User: The target is a bacterial Apea-like HEPN domain-containing protein, possibly just one domain of it: MASHTRVSFSGSEQKIDVIDQHYRNLKLSVNLYFSSANPQAELLFVGKSETELVEQLNDVSDENERLIALNILSALEAAFRIDYLQRCYKREKDNLSVAFREIHQQKGNKASLEDDIFDSWKEHGHVPDQVISDLKSAFKYRHWLAHGRYWTPKLGRRYDYFSVFSLGQLVINSFPLKGQ
The starting design is a 93-residue minibinder: SREELEEILEKLNAIAQAAKDAVKDLPDPSGAELIVALFVMIEKIRAQLDSGGKTSAAEIRKSIRNLMTAMEYVFANYQGLEETDALEEVREL
How does it sit?

Reply: Helices 2 and 3 form the binding face. On helix 2, E33 and L34 meet the target around Q130, while A37, V40, M41 and K44 line target L170, N173 and S174. On helix 3, K62 forms a salt bridge with target D17, and N66, T69, A70, E72 and Y73 follow the target helix from F162 to L170. All structures and binding outcomes here are computed, with no experiment behind them.

User: N66 hydrogen-bonds to target Q169, and T69 rests on target F162, F165, S166 and Q169. What's the verdict on N66->V with T69->L?

Reply: Unfavorable: much weaker predicted binding. The binder shifts, V66 only grazes the target, and L69 leaves the phenylalanines for target Q169 and N173. Losing the hydrogen bond or the threonine's compact fit could be responsible.

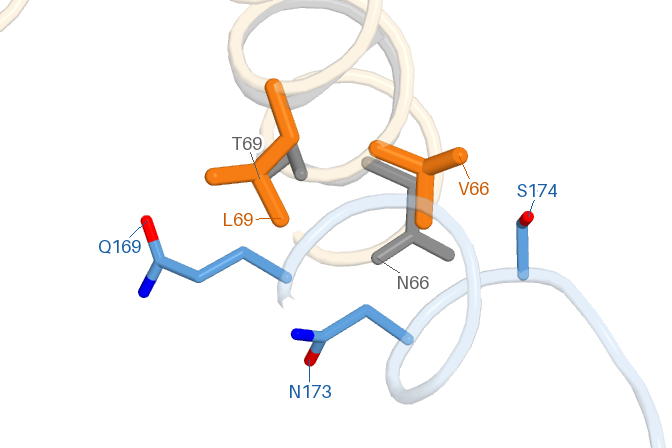
T69->L and N66->V near target Q169, N173 and S174, with old side chains gray, new ones orange and target residues blue. Dashes in these pictures mark polar contacts in a single prediction; the text counts only contacts that most of the models share.

User: K62 pairs with target D17. Y73 hydrogen-bonds to target D134 and R157 and lies against S166, L167 and L170. Is K62->M with Y73->V neutral?

Reply: No, it's predicted to be very detrimental, leaving no reliable pose. Methionine lacks lysine's charge and valine lacks tyrosine's ring and hydroxyl, so either could remove an anchor.

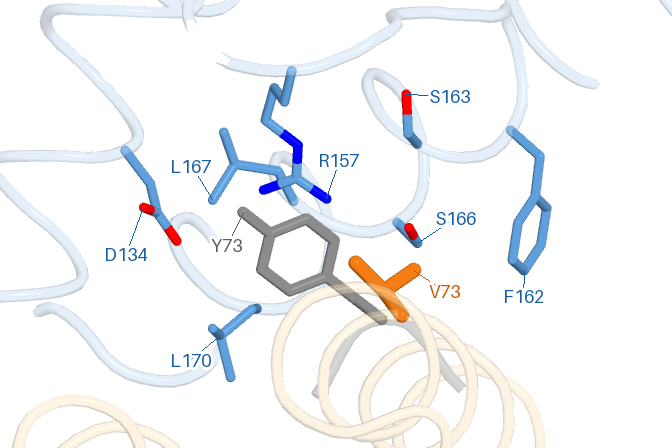
Y73->V overlaid on the earlier pose, near target D134, R157, L167 and L170.

User: Neither S1, at the binder's tip, nor I35, in helix 2, steadily touches the target. Suppose S1->G and I35->V were introduced. What would happen?

Reply: Binding would likely improve, and this candidate becomes the best design so far. Neither new residue makes steady contact. L34 moves from target Q130 to P128 and Y73 gains target V131, though E33 loses its bond to target Q130 and M41 leaves target L170. Any effect seems indirect.

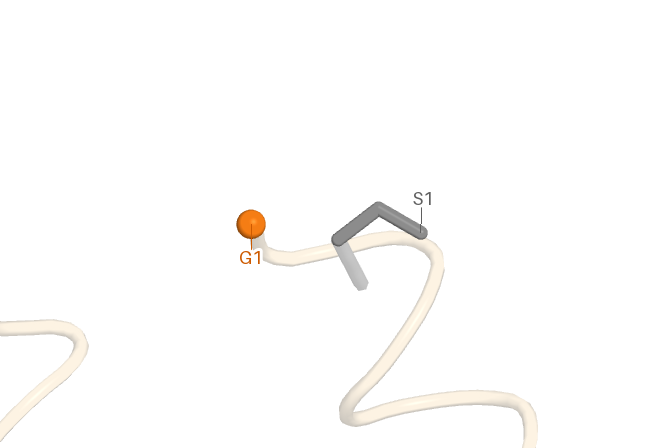
S1->G, with no target residue close enough to draw.

User: M41 lies against target N173 and S174, and V74 grazes target L170. With M41->Y and V74->I, is binding predicted to drop?

Reply: Yes, sharply. Y41 hydrogen-bonds to target Q169 and N173, and I74 packs against target L170, but the pose shifts. E33 and L34 leave target P128, and K44 loses its bond to the target N173 backbone. The added bulk may displace helix 2.

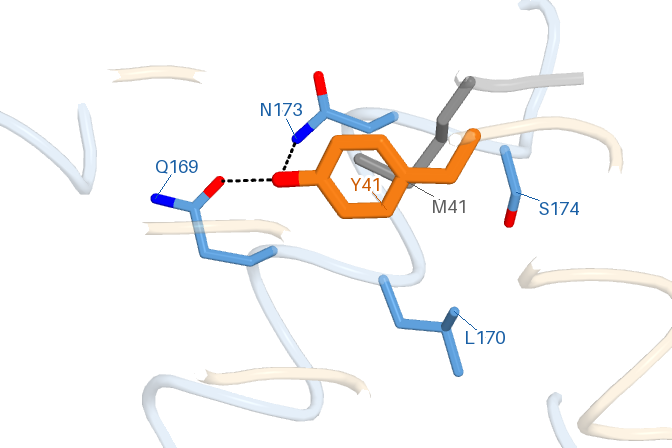
M41->Y near target Q169, L170, N173 and S174.

User: E33 now rests on target P128, and M41 on target N173 and S174. Would E33->M with M41->Q bind any differently from the best design so far?

Reply: Yes, far more weakly in the prediction, with no dependable pose. One site loses a charge and the other turns polar, and this candidate cannot separate the effects.

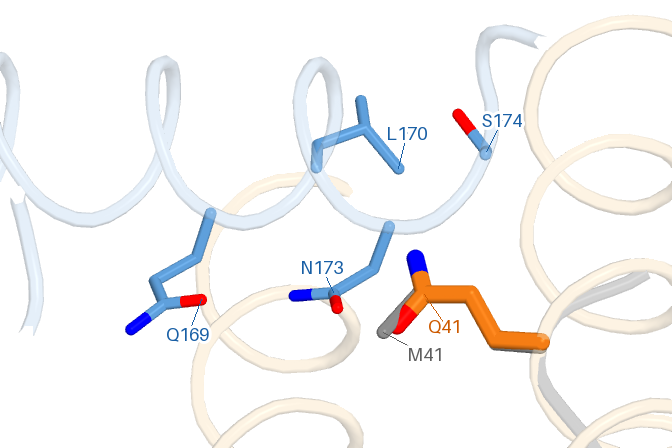
M41->Q near target L170, N173 and S174.

User: A37, in helix 2, touches target L170. Briefly: A37->L and binding?

Reply: It's predicted to improve it, and the mutation is kept. L37 holds target L170 and also reaches P128 and S174, although Y73 lets go of target V131. Leucine probably fills a largely nonpolar space that alanine leaves open.

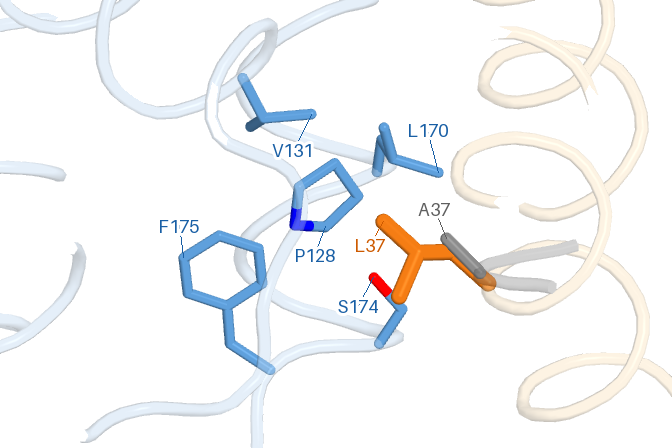
A37->L among target P128, V131, L170, S174 and F175.

User: L37 spans target P128, L170 and S174, while V74 brushes target L170. What's the verdict on L37->K with V74->F?

Reply: Unfavorable: predicted binding is far weaker, and no convincing pose emerges. Burying lysine's charge is plausibly costly, and the phenylalanine could also crowd target L170.

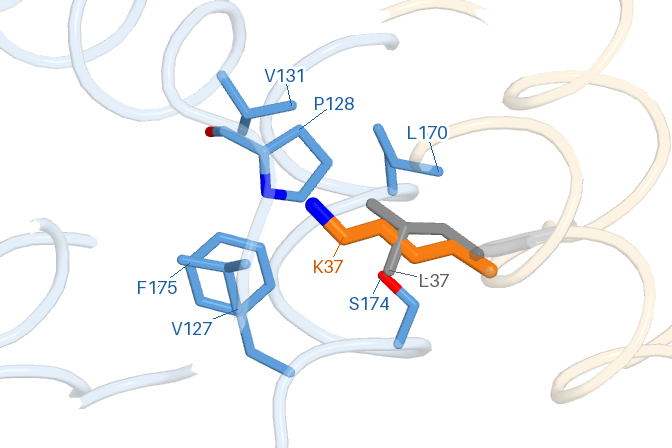
L37->K overlaid on the earlier pose, near target P128, V131 and L170.

User: Is M41->L, at the site facing target N173 and S174, a neutral change?

Reply: No, it's strongly detrimental in the model. L41 touches the same residues, and N66 gains contact with target N173, but V40 leaves target S174 and N66 loses a hydrogen bond it now makes to target D17. Branched leucine may fit poorly where flexible methionine can adapt.

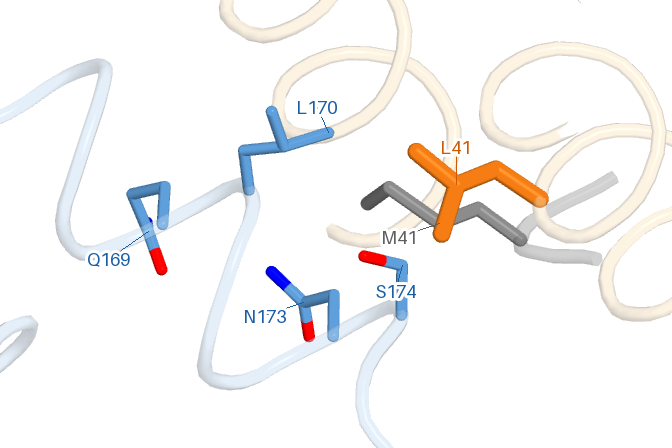
M41->L near target Q169, N173 and S174.

User: A22, in helix 1, has no steady target contact. What would A22->S do?

Reply: Probably very little to binding. S22 also stays off the target, which likely explains the indifference. The design keeps A22.

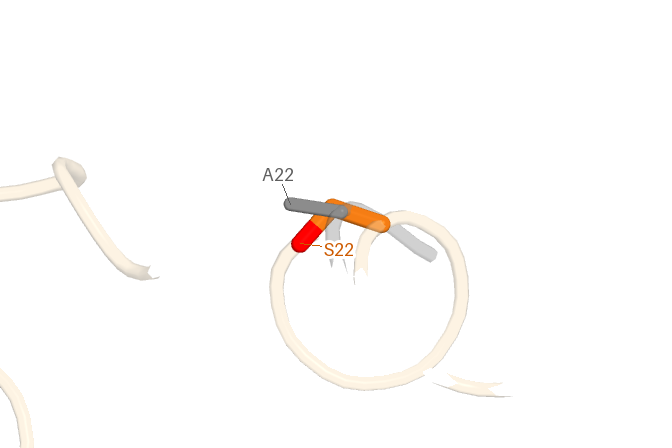
A22->S, with no target residue within drawing range.

User: Assume M41->Q alone, replacing the methionine against target N173 and S174. Is binding predicted to drop?

Reply: Yes, steeply. Q41 keeps the same partners, so contacts don't explain it. Alongside the leucine result, this suggests the site needs both methionine's shape and its nonpolar character.

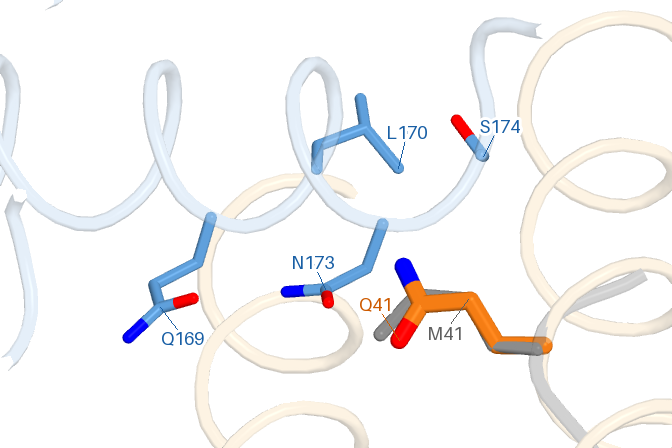
M41->Q beside target Q169, N173 and S174.

User: T69 sits against target F162, F165, S166 and Q169, and E72 against target F162. Would T69->K with E72->D bind any differently?

Reply: Yes, it's expected to bind much more weakly. K69 makes a backbone hydrogen bond with target S166 and keeps F165 and Q169, but loses F162, which D72 still touches. Both larger replacements for T69 lose target F162, hinting that compactness matters, though neither comes alone.

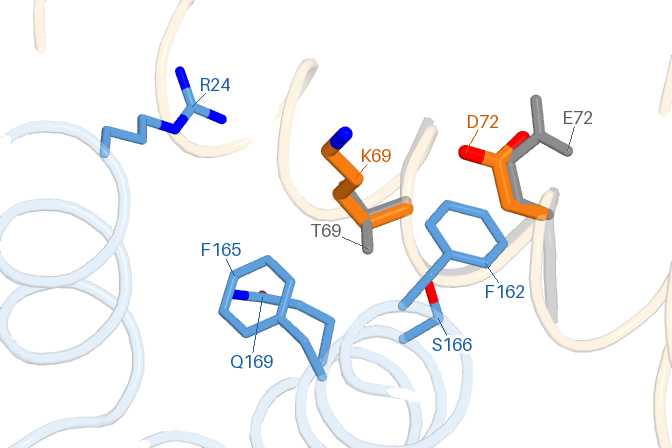
T69->K and E72->D near target F162, F165, S166 and Q169.

User: E33 leans on target P128. Briefly: E33->I and binding?

Reply: It's predicted to impair it. I33 keeps target P128 and adds V127, so the extra contact doesn't help. This edge of the interface may prefer a polar side chain that is comfortable in water.

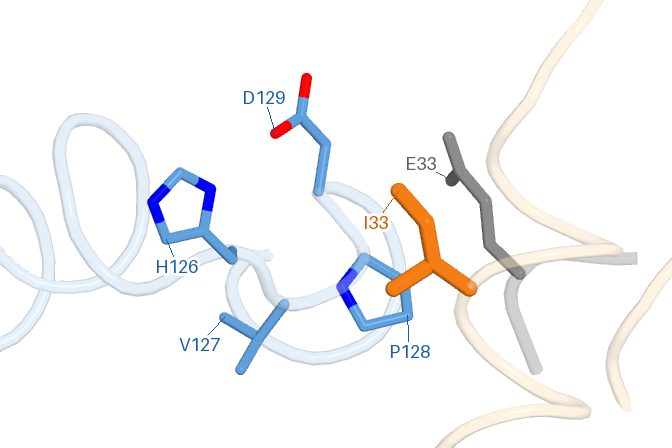
E33->I near target H126, V127, P128 and D129.

User: N66 hydrogen-bonds to target D17 and Q169, and A70 lies against target L170. What's the verdict on N66->M with A70->H?

Reply: Unfavorable: far weaker predicted binding, without a trustworthy pose. Methionine cannot replace the amide's hydrogen bonds, and histidine may be too large for alanine's place.

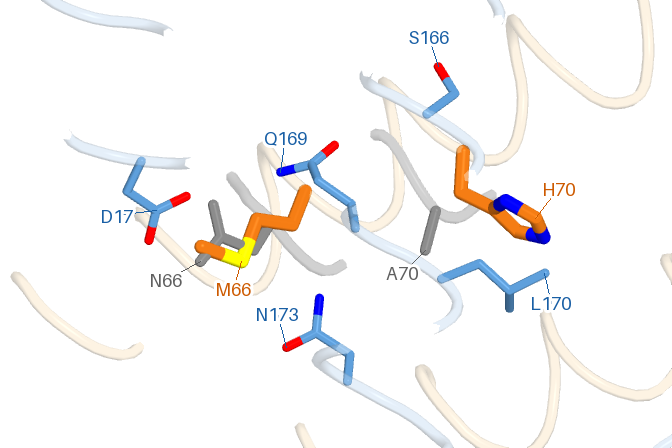
A70->H and N66->M near target D17, Q169, L170 and N173.

User: K20, in helix 1, makes no steady target contact, and L34 rests on target P128. Is K20->Y with L34->A neutral?

Reply: No, it's predicted to be beneficial, and both mutations carry forward. Y20 stays off the target and A34 only skims target P128. Elsewhere, S30 and Y78 settle against target Q130, and Y78 hydrogen-bonds to target D134. Trimming residue 34 may let them approach, but Y20 could contribute too.

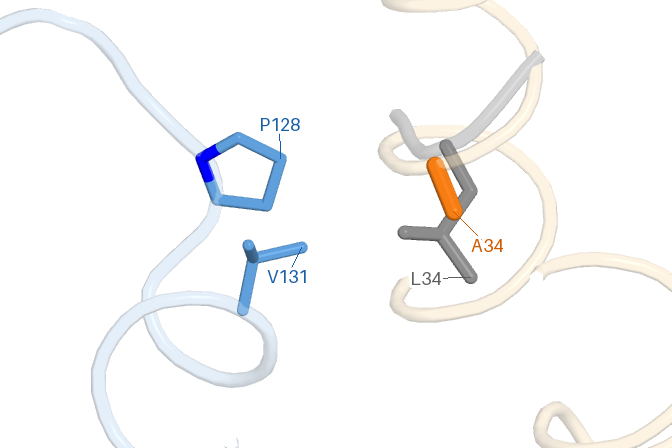
L34->A near target P128 and V131.

User: G80 sits in a loop with no steady target contact. What would happen with G80->N?

Reply: Binding would probably stay about the same. N80 makes no steady contact either, and added packing of K62 on target D17 brings no clear gain. G80 stays.

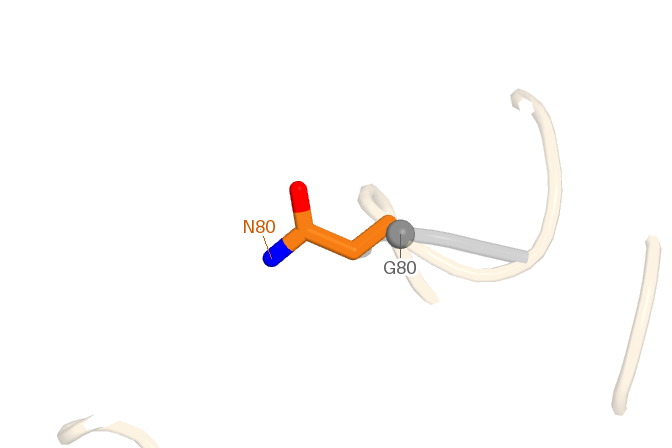
G80->N, with no target residue near enough to show.

User: S30 touches target Q130, and K44 hydrogen-bonds to the target N173 backbone. With S30->N and K44->M, is binding predicted to drop?

Reply: Yes, it is. N30 adds a hydrogen bond to target Q130 and Y73 gains one to target R157, but M44 hardly reaches target N173. Losing lysine's backbone bond may outweigh those gains, though N30 could share the blame.

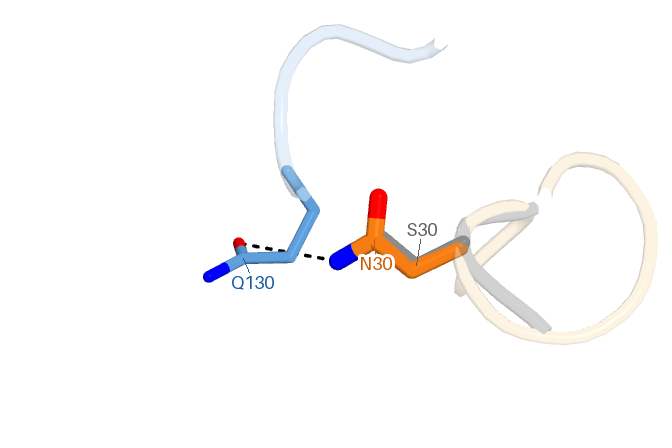
S30->N beside target Q130.

User: A70 sits against target L170. Would A70->I bind any differently?

Reply: Yes, much more weakly by prediction. I70 adds target Q169, and Y73 gains target S163. However, M41 loses target S174, T69 loses target F165, and N66 loses its bond to target D17. Isoleucine probably wedges apart a close-fitting patch, which would fit the histidine result too.

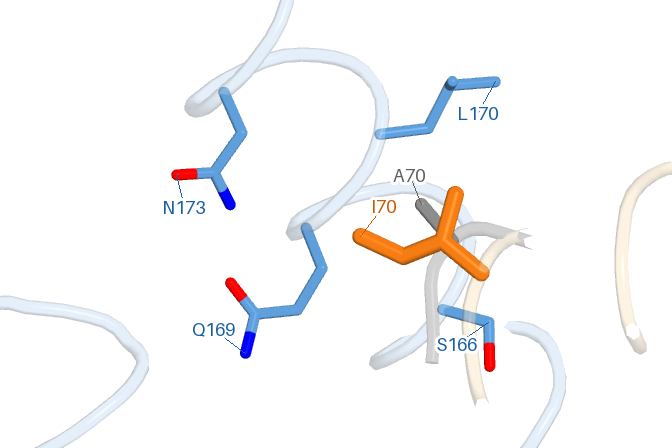
A70->I near target S166, Q169, L170 and N173.

User: L37 contacts target P128, L170 and S174, and N77 hydrogen-bonds to target R157. Briefly: L37->H with N77->F?

Reply: It's predicted to impair binding severely, and no credible pose remains. Histidine brings polarity to a site that seems to favor nonpolar packing, while phenylalanine cannot keep asparagine's hydrogen bond. Either could be decisive.

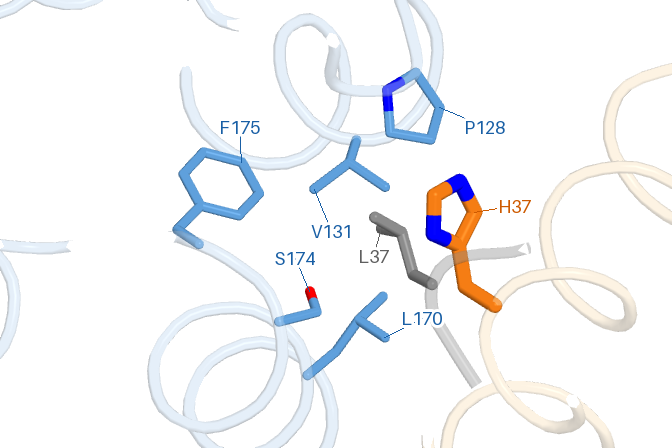
L37->H among target P128, V131, L170 and F175.

User: Which design is best overall?

Reply: The one carrying S1->G, K20->Y, L34->A, I35->V and A37->L. Its interface is confidently modelled, and its predicted binding is far better than the starting design's.
Its sequence is: GREELEEILEKLNAIAQAAYDAVKDLPDPSGAEAVVLLFVMIEKIRAQLDSGGKTSAAEIRKSIRNLMTAMEYVFANYQGLEETDALEEVREL

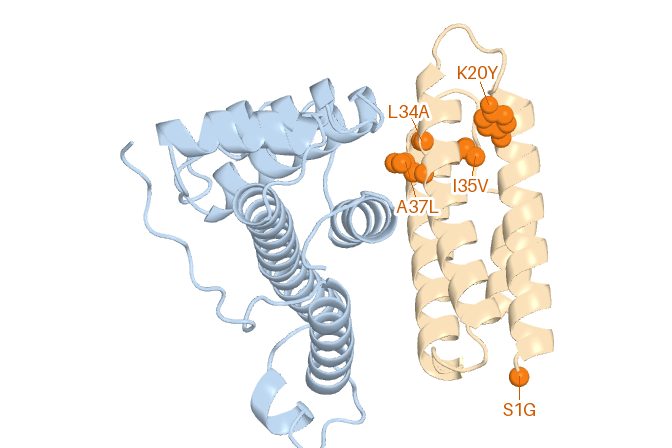
The final complex, with the target pale blue, the binder pale orange and side chains that differ from the start as orange spheres.

User: What does this target want from a binder?

Reply: The predictions favor close nonpolar packing around target L170. Single mutations give the clearest guidance: leucine at binder position 37 to reach target P128 and S174, methionine at 41 against target N173 and S174, small alanine at 70, and glutamate over isoleucine at 33.

Paired mutations more tentatively favor a small residue at 34, compact T69 by target F162 and F165, and Y73 lying on target L167 and L170 while bonding to D134. They also support keeping the surrounding polar links: K44 to the target N173 backbone, K62 to target D17, N66 to target D17 and Q169, and N77 to target R157.

The predictions argue against bulk at 70, leucine or glutamine at 41 and, less certainly, charged or polar side chains at 37. They also caution against adding a contact at the expense of the fit around it.